Scientist: The target is a bacterial S23 ribosomal protein, with this sequence: MVTRYQELKVWQKSIDLIEQIYVIVNKFPKTETFSLVDQLKRSAVSIASNIAEWSERWTKKENIHFLYIAKWSAAELETQLIISERLRFMSKDDFTIIHATILEVLKMLSSYISYHKTHS

The starting minibinder is: DDSILDAIKNIRRLTKFSKDGIYYLLVFYADDDGNPRAAFFELDTKEELEKKYEKADKKRLANQ

This is the structural model for those sequences.
């Protein structure tokens, strides 16, 4: 039975993450961090986009590739956020909230990758 | 003096930014095992940043 990707908790959390990123980057100094803000947004959107691609191709042998791309994008986003907090573009409190969302997404991606490897 | 950058083979993404007159280049790459890695450079001037960015971008495009 194929589940619509919009019903998946991992997709819903990845959308929450995008919303959190778009809110927090409004606090960044625009002229100094334009490229970083652009990359934060791109990394966050890439997670959701690749989860949707994977979900639409659940039964195909090659669709695990999209889960790995989503996981790479999440690692990039996590690194960008760590740097952003250390350079004080964002508060530690804001970082803690968004980072918890990233870790939830990473846990779910890892579980789906593991399931894929044992049931393909 | 670009020994770290010279050693990086598979650049995936480049991000440049600044804060308070300090310039930063963030390089995401895959190591020899295919694992995601990051290199983070701190530079004193915009000219140094743009030079290092240009070198990294040429390396990234050459690997495509």

Colleague: All the structures and binding outcomes here are computed predictions, not measurements.

Scientist: Would the P36L variant be a stronger or a weaker candidate for binding the target?

Colleague: Stronger, the prediction suggests, so it becomes the running best. Proline, in the binder's third strand, touches only the target's W72. Leucine keeps that contact and reaches A75 and E76, probably covering more of the helix with its longer nonpolar side chain.

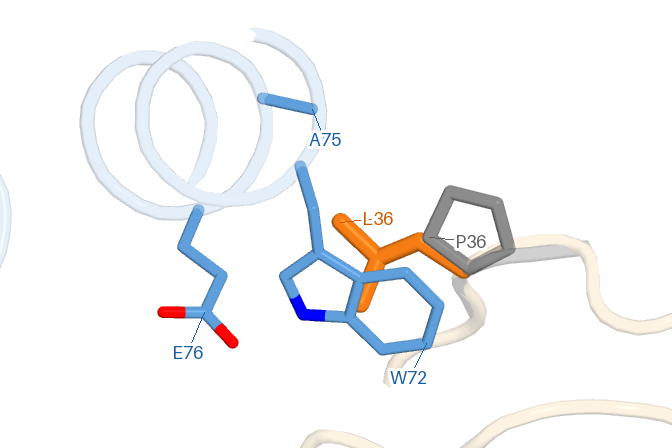
P36L beside target W72, A75 and E76, with the old side chain gray, the new one orange and target residues blue. Dashes in these pictures mark polar contacts in a single prediction; some don't hold up in repeat predictions, and the text doesn't count them.

Scientist: Will D20H let the binder engage the target more strongly?

Colleague: No, less strongly in the model, so D20 stays. Either residue in this binder loop makes a backbone hydrogen bond to the target's E32. Histidine removes a close pairing of negative charges, and binder F17 gains target T33. Both look helpful, so the contacts don't explain the loss.

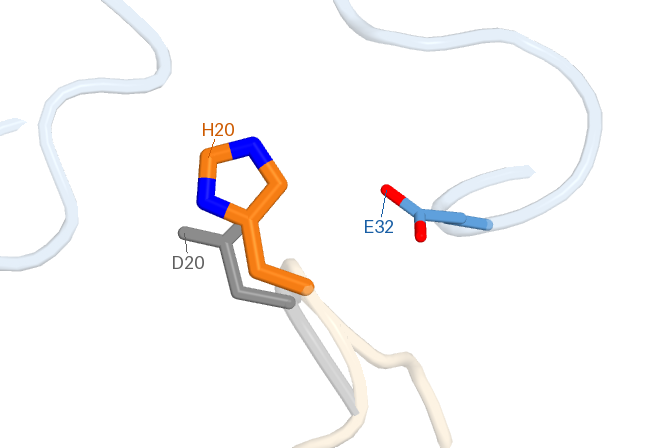
D20H beside target E32.

Scientist: I need a binder at least as good as the running best. Does L36A clear that bar?

Colleague: No, it is predicted to fall short. Alanine at binder position 36 retains the target's W72 but gives up A75 and E76, much like the original proline. That supports the idea that leucine's reach matters, and we keep it.

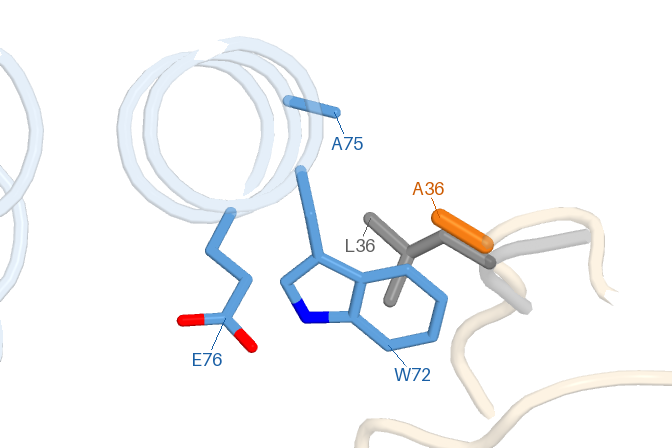
L36A beside target W72, A75 and E76.

Scientist: Hypothetically, would F17M make this binder worse at binding or better?

Colleague: Worse, as computed. F17, in the binder's first strand, lies against the target's nonpolar L36, I83, L87 and F89. Methionine picks up E32 but loses L87 and F89, and nearby backbone hydrogen bonds rearrange. A flat, rigid ring seems to span this patch better than a flexible chain.

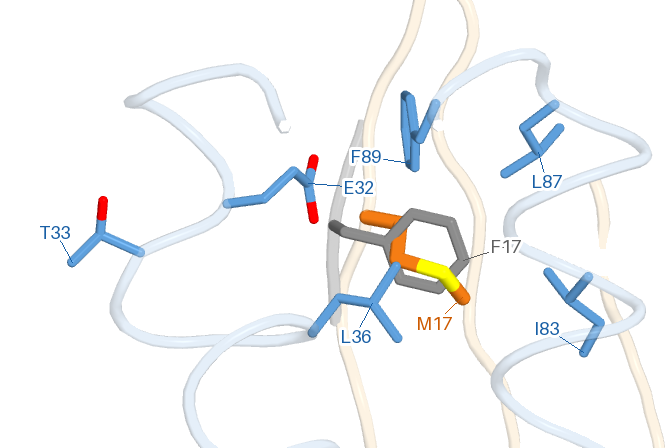
F17M among target E32, T33, L36, I83, L87 and F89.

Scientist: Would F40W give a stronger or a weaker candidate?

Colleague: Weaker, by the prediction. F40, in the binder's third strand, rests on the target's I83, and tryptophan extends to L87 as well. The added contact brings no benefit, perhaps because the bulkier ring is awkward to accommodate. We leave it out.

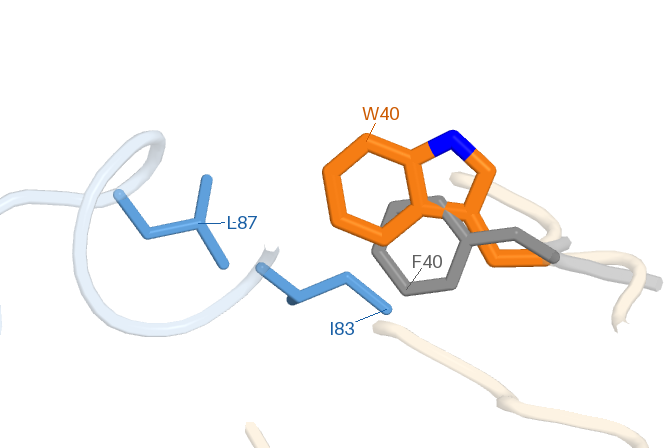
F40W beside target I83 and L87.

Scientist: Will K19R strengthen the binder's hold?

Colleague: No, the modelled hold is weaker, so lysine stays. At this first-strand position, both residues hydrogen-bond to the backbone of the target's L87 and lie against its F89. With the charge and partners unchanged, the contacts offer no explanation.

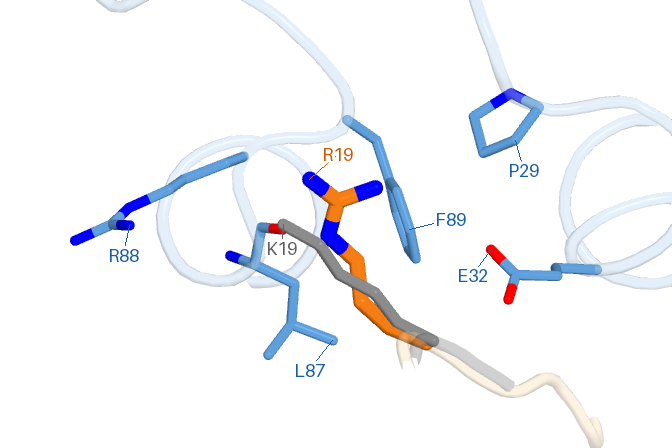
K19R with target P29, E32, L87, R88 and F89.

Scientist: Does a design with both T15F and F17L at least match the running best?

Colleague: No, it is predicted to fall far short, and the model cannot place it reliably on the target. Beforehand, binder T15 meets target S35, L36 and Q39, while F17 covers the neighboring nonpolar patch. A ring at 15 might crowd the interface, or leucine might underfill the patch, but this pairing can't tell us which.

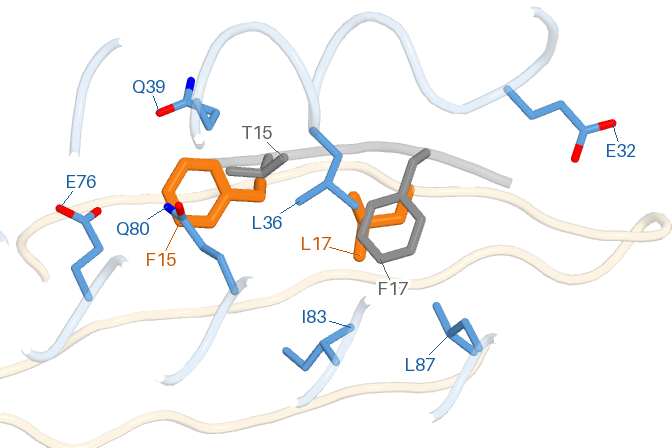
T15F and F17L with target E32, L36, Q39, E76, Q80, I83 and L87.

Scientist: Would R12W make binding worse or better?

Colleague: Much worse, according to the model. R12, in the binder's first strand, lies against the target's W72. Tryptophan keeps that and adds E76, while binder G34 gains a backbone hydrogen bond to W72 and binder T15 loses target S35. Giving up a flexible, positive side chain near the acidic E76 may be the cost.

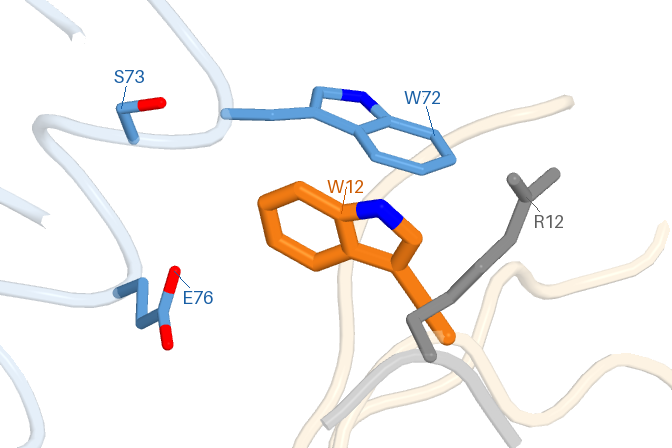
R12W beside target W72, S73 and E76.

Scientist: Is the T15V variant a stronger or a weaker candidate?

Colleague: Stronger, as predicted, and it is the new running best. Valine in the first strand keeps the target's L36 and Q39, though it loses S35, and binder D20 loses its backbone hydrogen bond to target E32. Valine has threonine's shape with a methyl in place of the hydroxyl, which plausibly suits the neighboring target leucine.

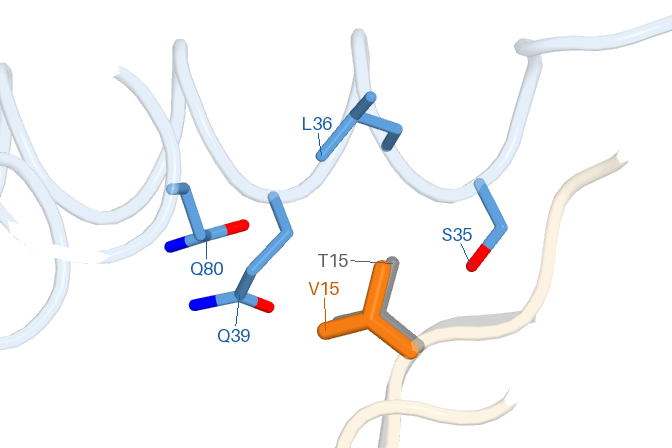
T15V among target S35, L36, Q39 and Q80.

Scientist: Will K16H together with F40L let the binder engage more strongly?

Colleague: Yes, more strongly in the model, and both mutations join the running best. Binder K16 only grazes target S35 and L36, whereas histidine settles against S35 and makes a backbone hydrogen bond to it. Leucine at 40 largely withdraws from target I83, and binder F17 gains target T33. The first strand may sit more snugly, but neither mutation can be credited alone.

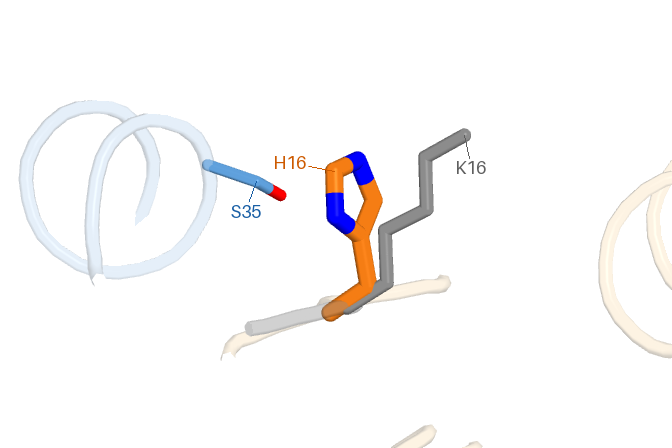
K16H beside target S35.

Scientist: Does combining V15I and L26M give something at least as good as the running best?

Colleague: No, its predicted binding is far poorer. Isoleucine keeps the target's L36 and Q39 and adds Q80. Methionine, in the binder's second strand, touches target I83 as leucine does, but binder F17 loses I83. The longer side chains may disturb a close fit, though either could be responsible.

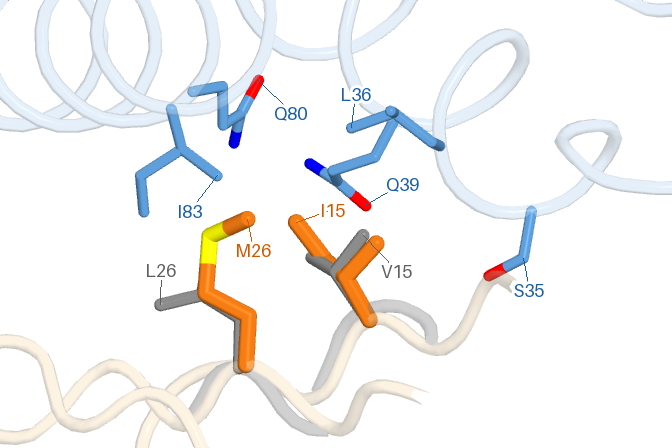
V15I and L26M with target S35, L36, Q39, Q80 and I83.

Scientist: And would F17W be worse or better at binding?

Colleague: Far worse, the prediction says. Tryptophan still meets the target's L36, I83, L87 and F89, but loses T33. Binder Y24 comes away from target L87, while binder S18 gains side-chain contact and a hydrogen bond with target E32. The larger ring probably displaces its neighbors. Given the methionine result too, this patch seems to prefer phenylalanine's size and shape.

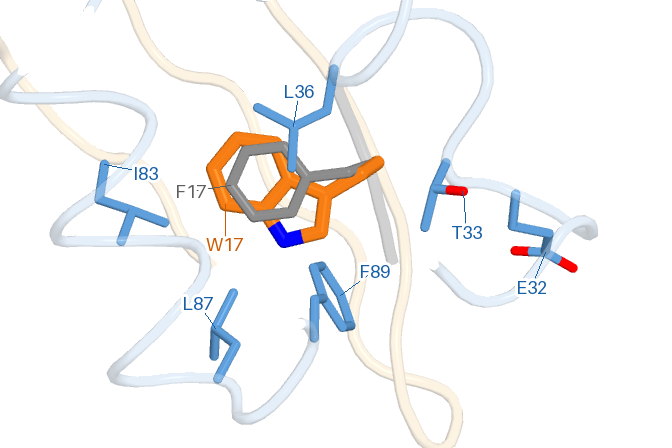
F17W among target E32, T33, L36, I83, L87 and F89.

Scientist: Would L40Y make a stronger or a weaker candidate?

Colleague: A far weaker one, as modelled, so leucine stays. Tyrosine restores contact with the target's I83, which leucine only brushes. As with tryptophan, more contact here doesn't help. Both bring a large ring with a polar group, which may sit poorly beside this nonpolar surface.

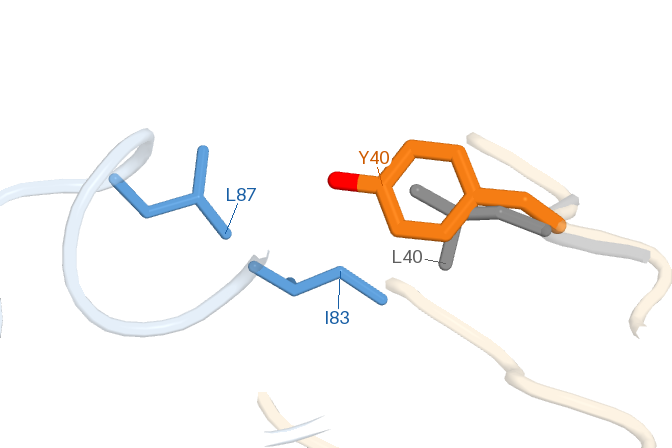
L40Y beside target I83 and L87.

Scientist: Will V15N tighten the interaction?

Colleague: No, it is expected to loosen it greatly. Asparagine keeps the target's Q39 and hydrogen-bonds to Q80, but loses L36. Binder F17 loses target T33, and binder D20 regains its backbone bond to target E32, along with the nearby like charge. The new polar bonds apparently can't replace valine's nonpolar fit.

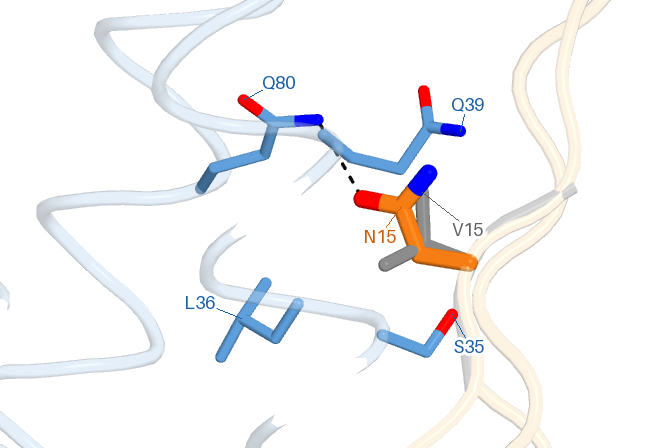
V15N among target S35, L36, Q39 and Q80.

Scientist: Does S18K meet the standard of the running best?

Colleague: Yes, it roughly matches it in the prediction, but without a gain we keep serine. Both residues pair backbone to backbone with the target's E32, and lysine adds side-chain contact with E32 and F34. Binder H16 now pairs backbones with target S35, while binder D20 again bonds to E32 and brings like charges close. Position 18 seems to work mainly through its backbone.

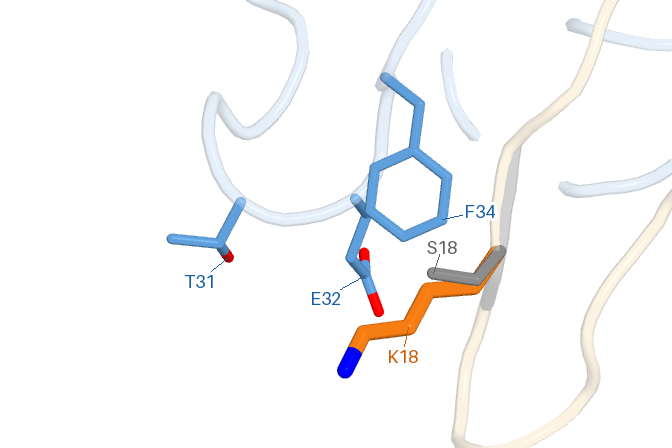
S18K beside target T31, E32 and F34.

Scientist: Hypothetically, would L26K worsen or improve binding?

Colleague: It is predicted to worsen it greatly, with no dependable bound arrangement. Binder L26 rests against the target's I83. Lysine would put a charge against that nonpolar side chain, where shedding its surrounding water is probably costly.

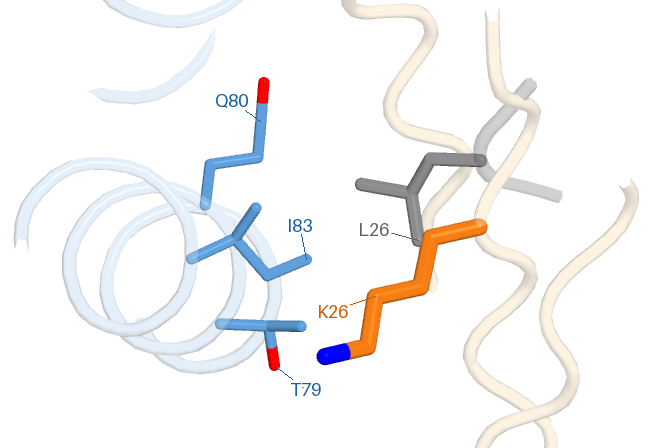
L26K, laid onto the earlier design's pose, with target T79, Q80 and I83.

Scientist: What about L26F: a stronger candidate or a weaker one?

Colleague: Far weaker, as computed, and again the placement on the target is uncertain. Phenylalanine is nonpolar like leucine, so that property alone isn't enough. The space beside the target's I83 may be too tight for a ring, though there are no trustworthy new contacts to confirm it.

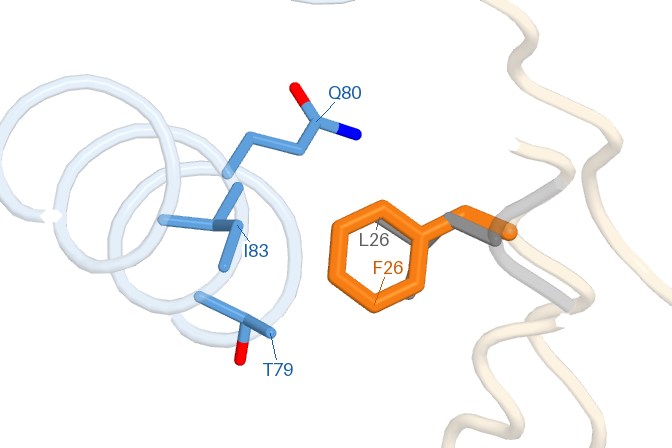
L26F with target T79, Q80 and I83.

Scientist: Will V15A let the binder engage more strongly?

Colleague: No, far less strongly in the model. Alanine still touches the target's L36 and Q39, so the partners alone don't explain it. Its lone methyl presumably fills less space, and alanine also favors a strand less than valine or threonine does.

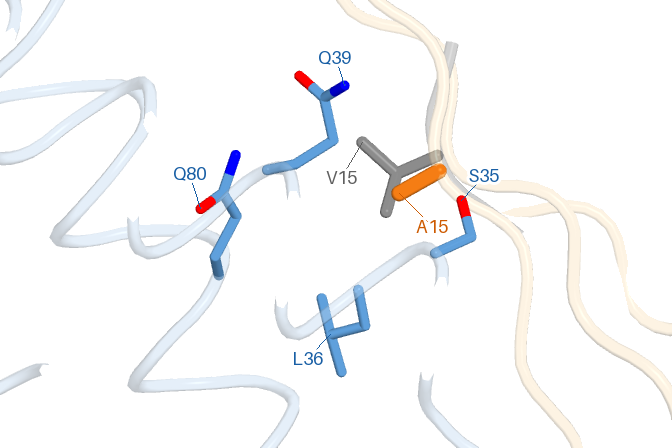
V15A among target S35, L36, Q39 and Q80.

Scientist: Does a design with F28I and A30D clear the bar set by the running best?

Colleague: No, the prediction puts it far below. Both positions are in the binder's second strand. F28 spans the target's E76, T79 and Q80, and isoleucine trades T79 for W72. Aspartate replaces alanine's nonpolar contact with W72 by a hydrogen bond, and binder F17 loses target I83. Losing the ring or adding negative charge near E76 could each hurt, and we can't separate them.

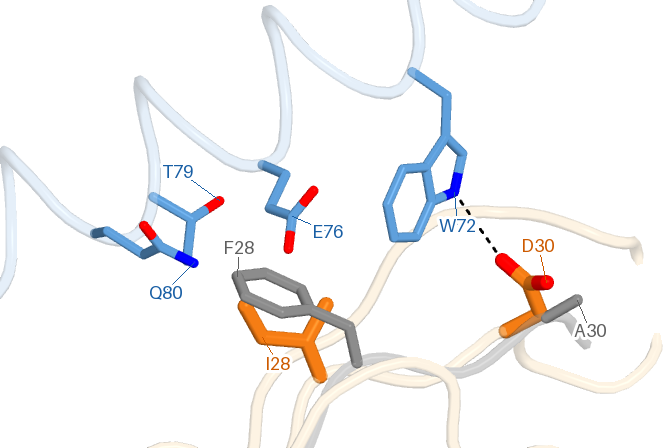
F28I and A30D with target W72, E76, T79 and Q80.

Scientist: Which design comes out best overall?

Colleague: The one carrying T15V, K16H, P36L and F40L. It is predicted to bind far better than the starting design, and its interface is modelled with confidence. Its sequence is: DDSILDAIKNIRRLVHFSKDGIYYLLVFYADDDGNLRAALFELDTKEELEKKYEKADKKRLANQ

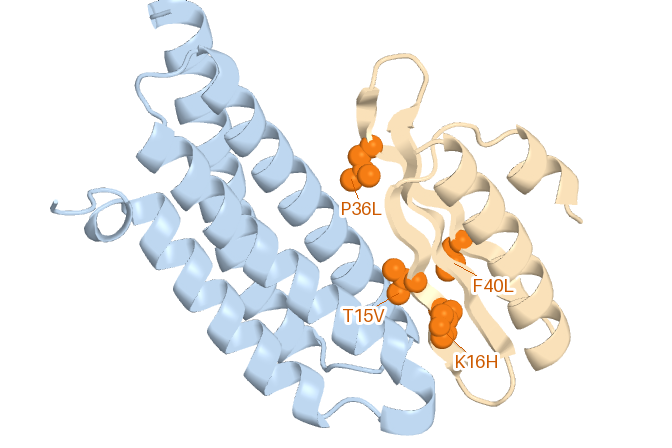
The final complex, with the target pale blue, the binder pale orange and side chains that differ from the start as orange spheres.

Scientist: So what does this target want from a binder?

Colleague: The predictions favor strands that lay closely fitted nonpolar side chains across its helices. Binder F17 covers the patch of target L36, I83, L87 and F89, with binder Y24 on L87 and L26 on I83. Position 15 does best with compact, branched valine against target L36 and Q39. Around target W72, the favored design has R12, a small A30 and a leucine at 36 that reaches A75 and E76, while binder F28 spans E76, T79 and Q80.

Polar contacts complete the modelled interface. Binder R13 forms a salt bridge with target E76, H16 and S18 make backbone hydrogen bonds to target S35 and E32, and K19 bonds to the backbone of target L87.

The predictions argue against shrinking binder positions 15 or 36, putting asparagine at 15, placing a charge or ring at 26, or replacing F17. Tryptophan at 12 and tryptophan or tyrosine at 40 also fare poorly, as do D20H and the seemingly mild K19R. Added contacts often come with weaker predicted binding, so favor side chains that fit the space and leave their neighbors' contacts intact.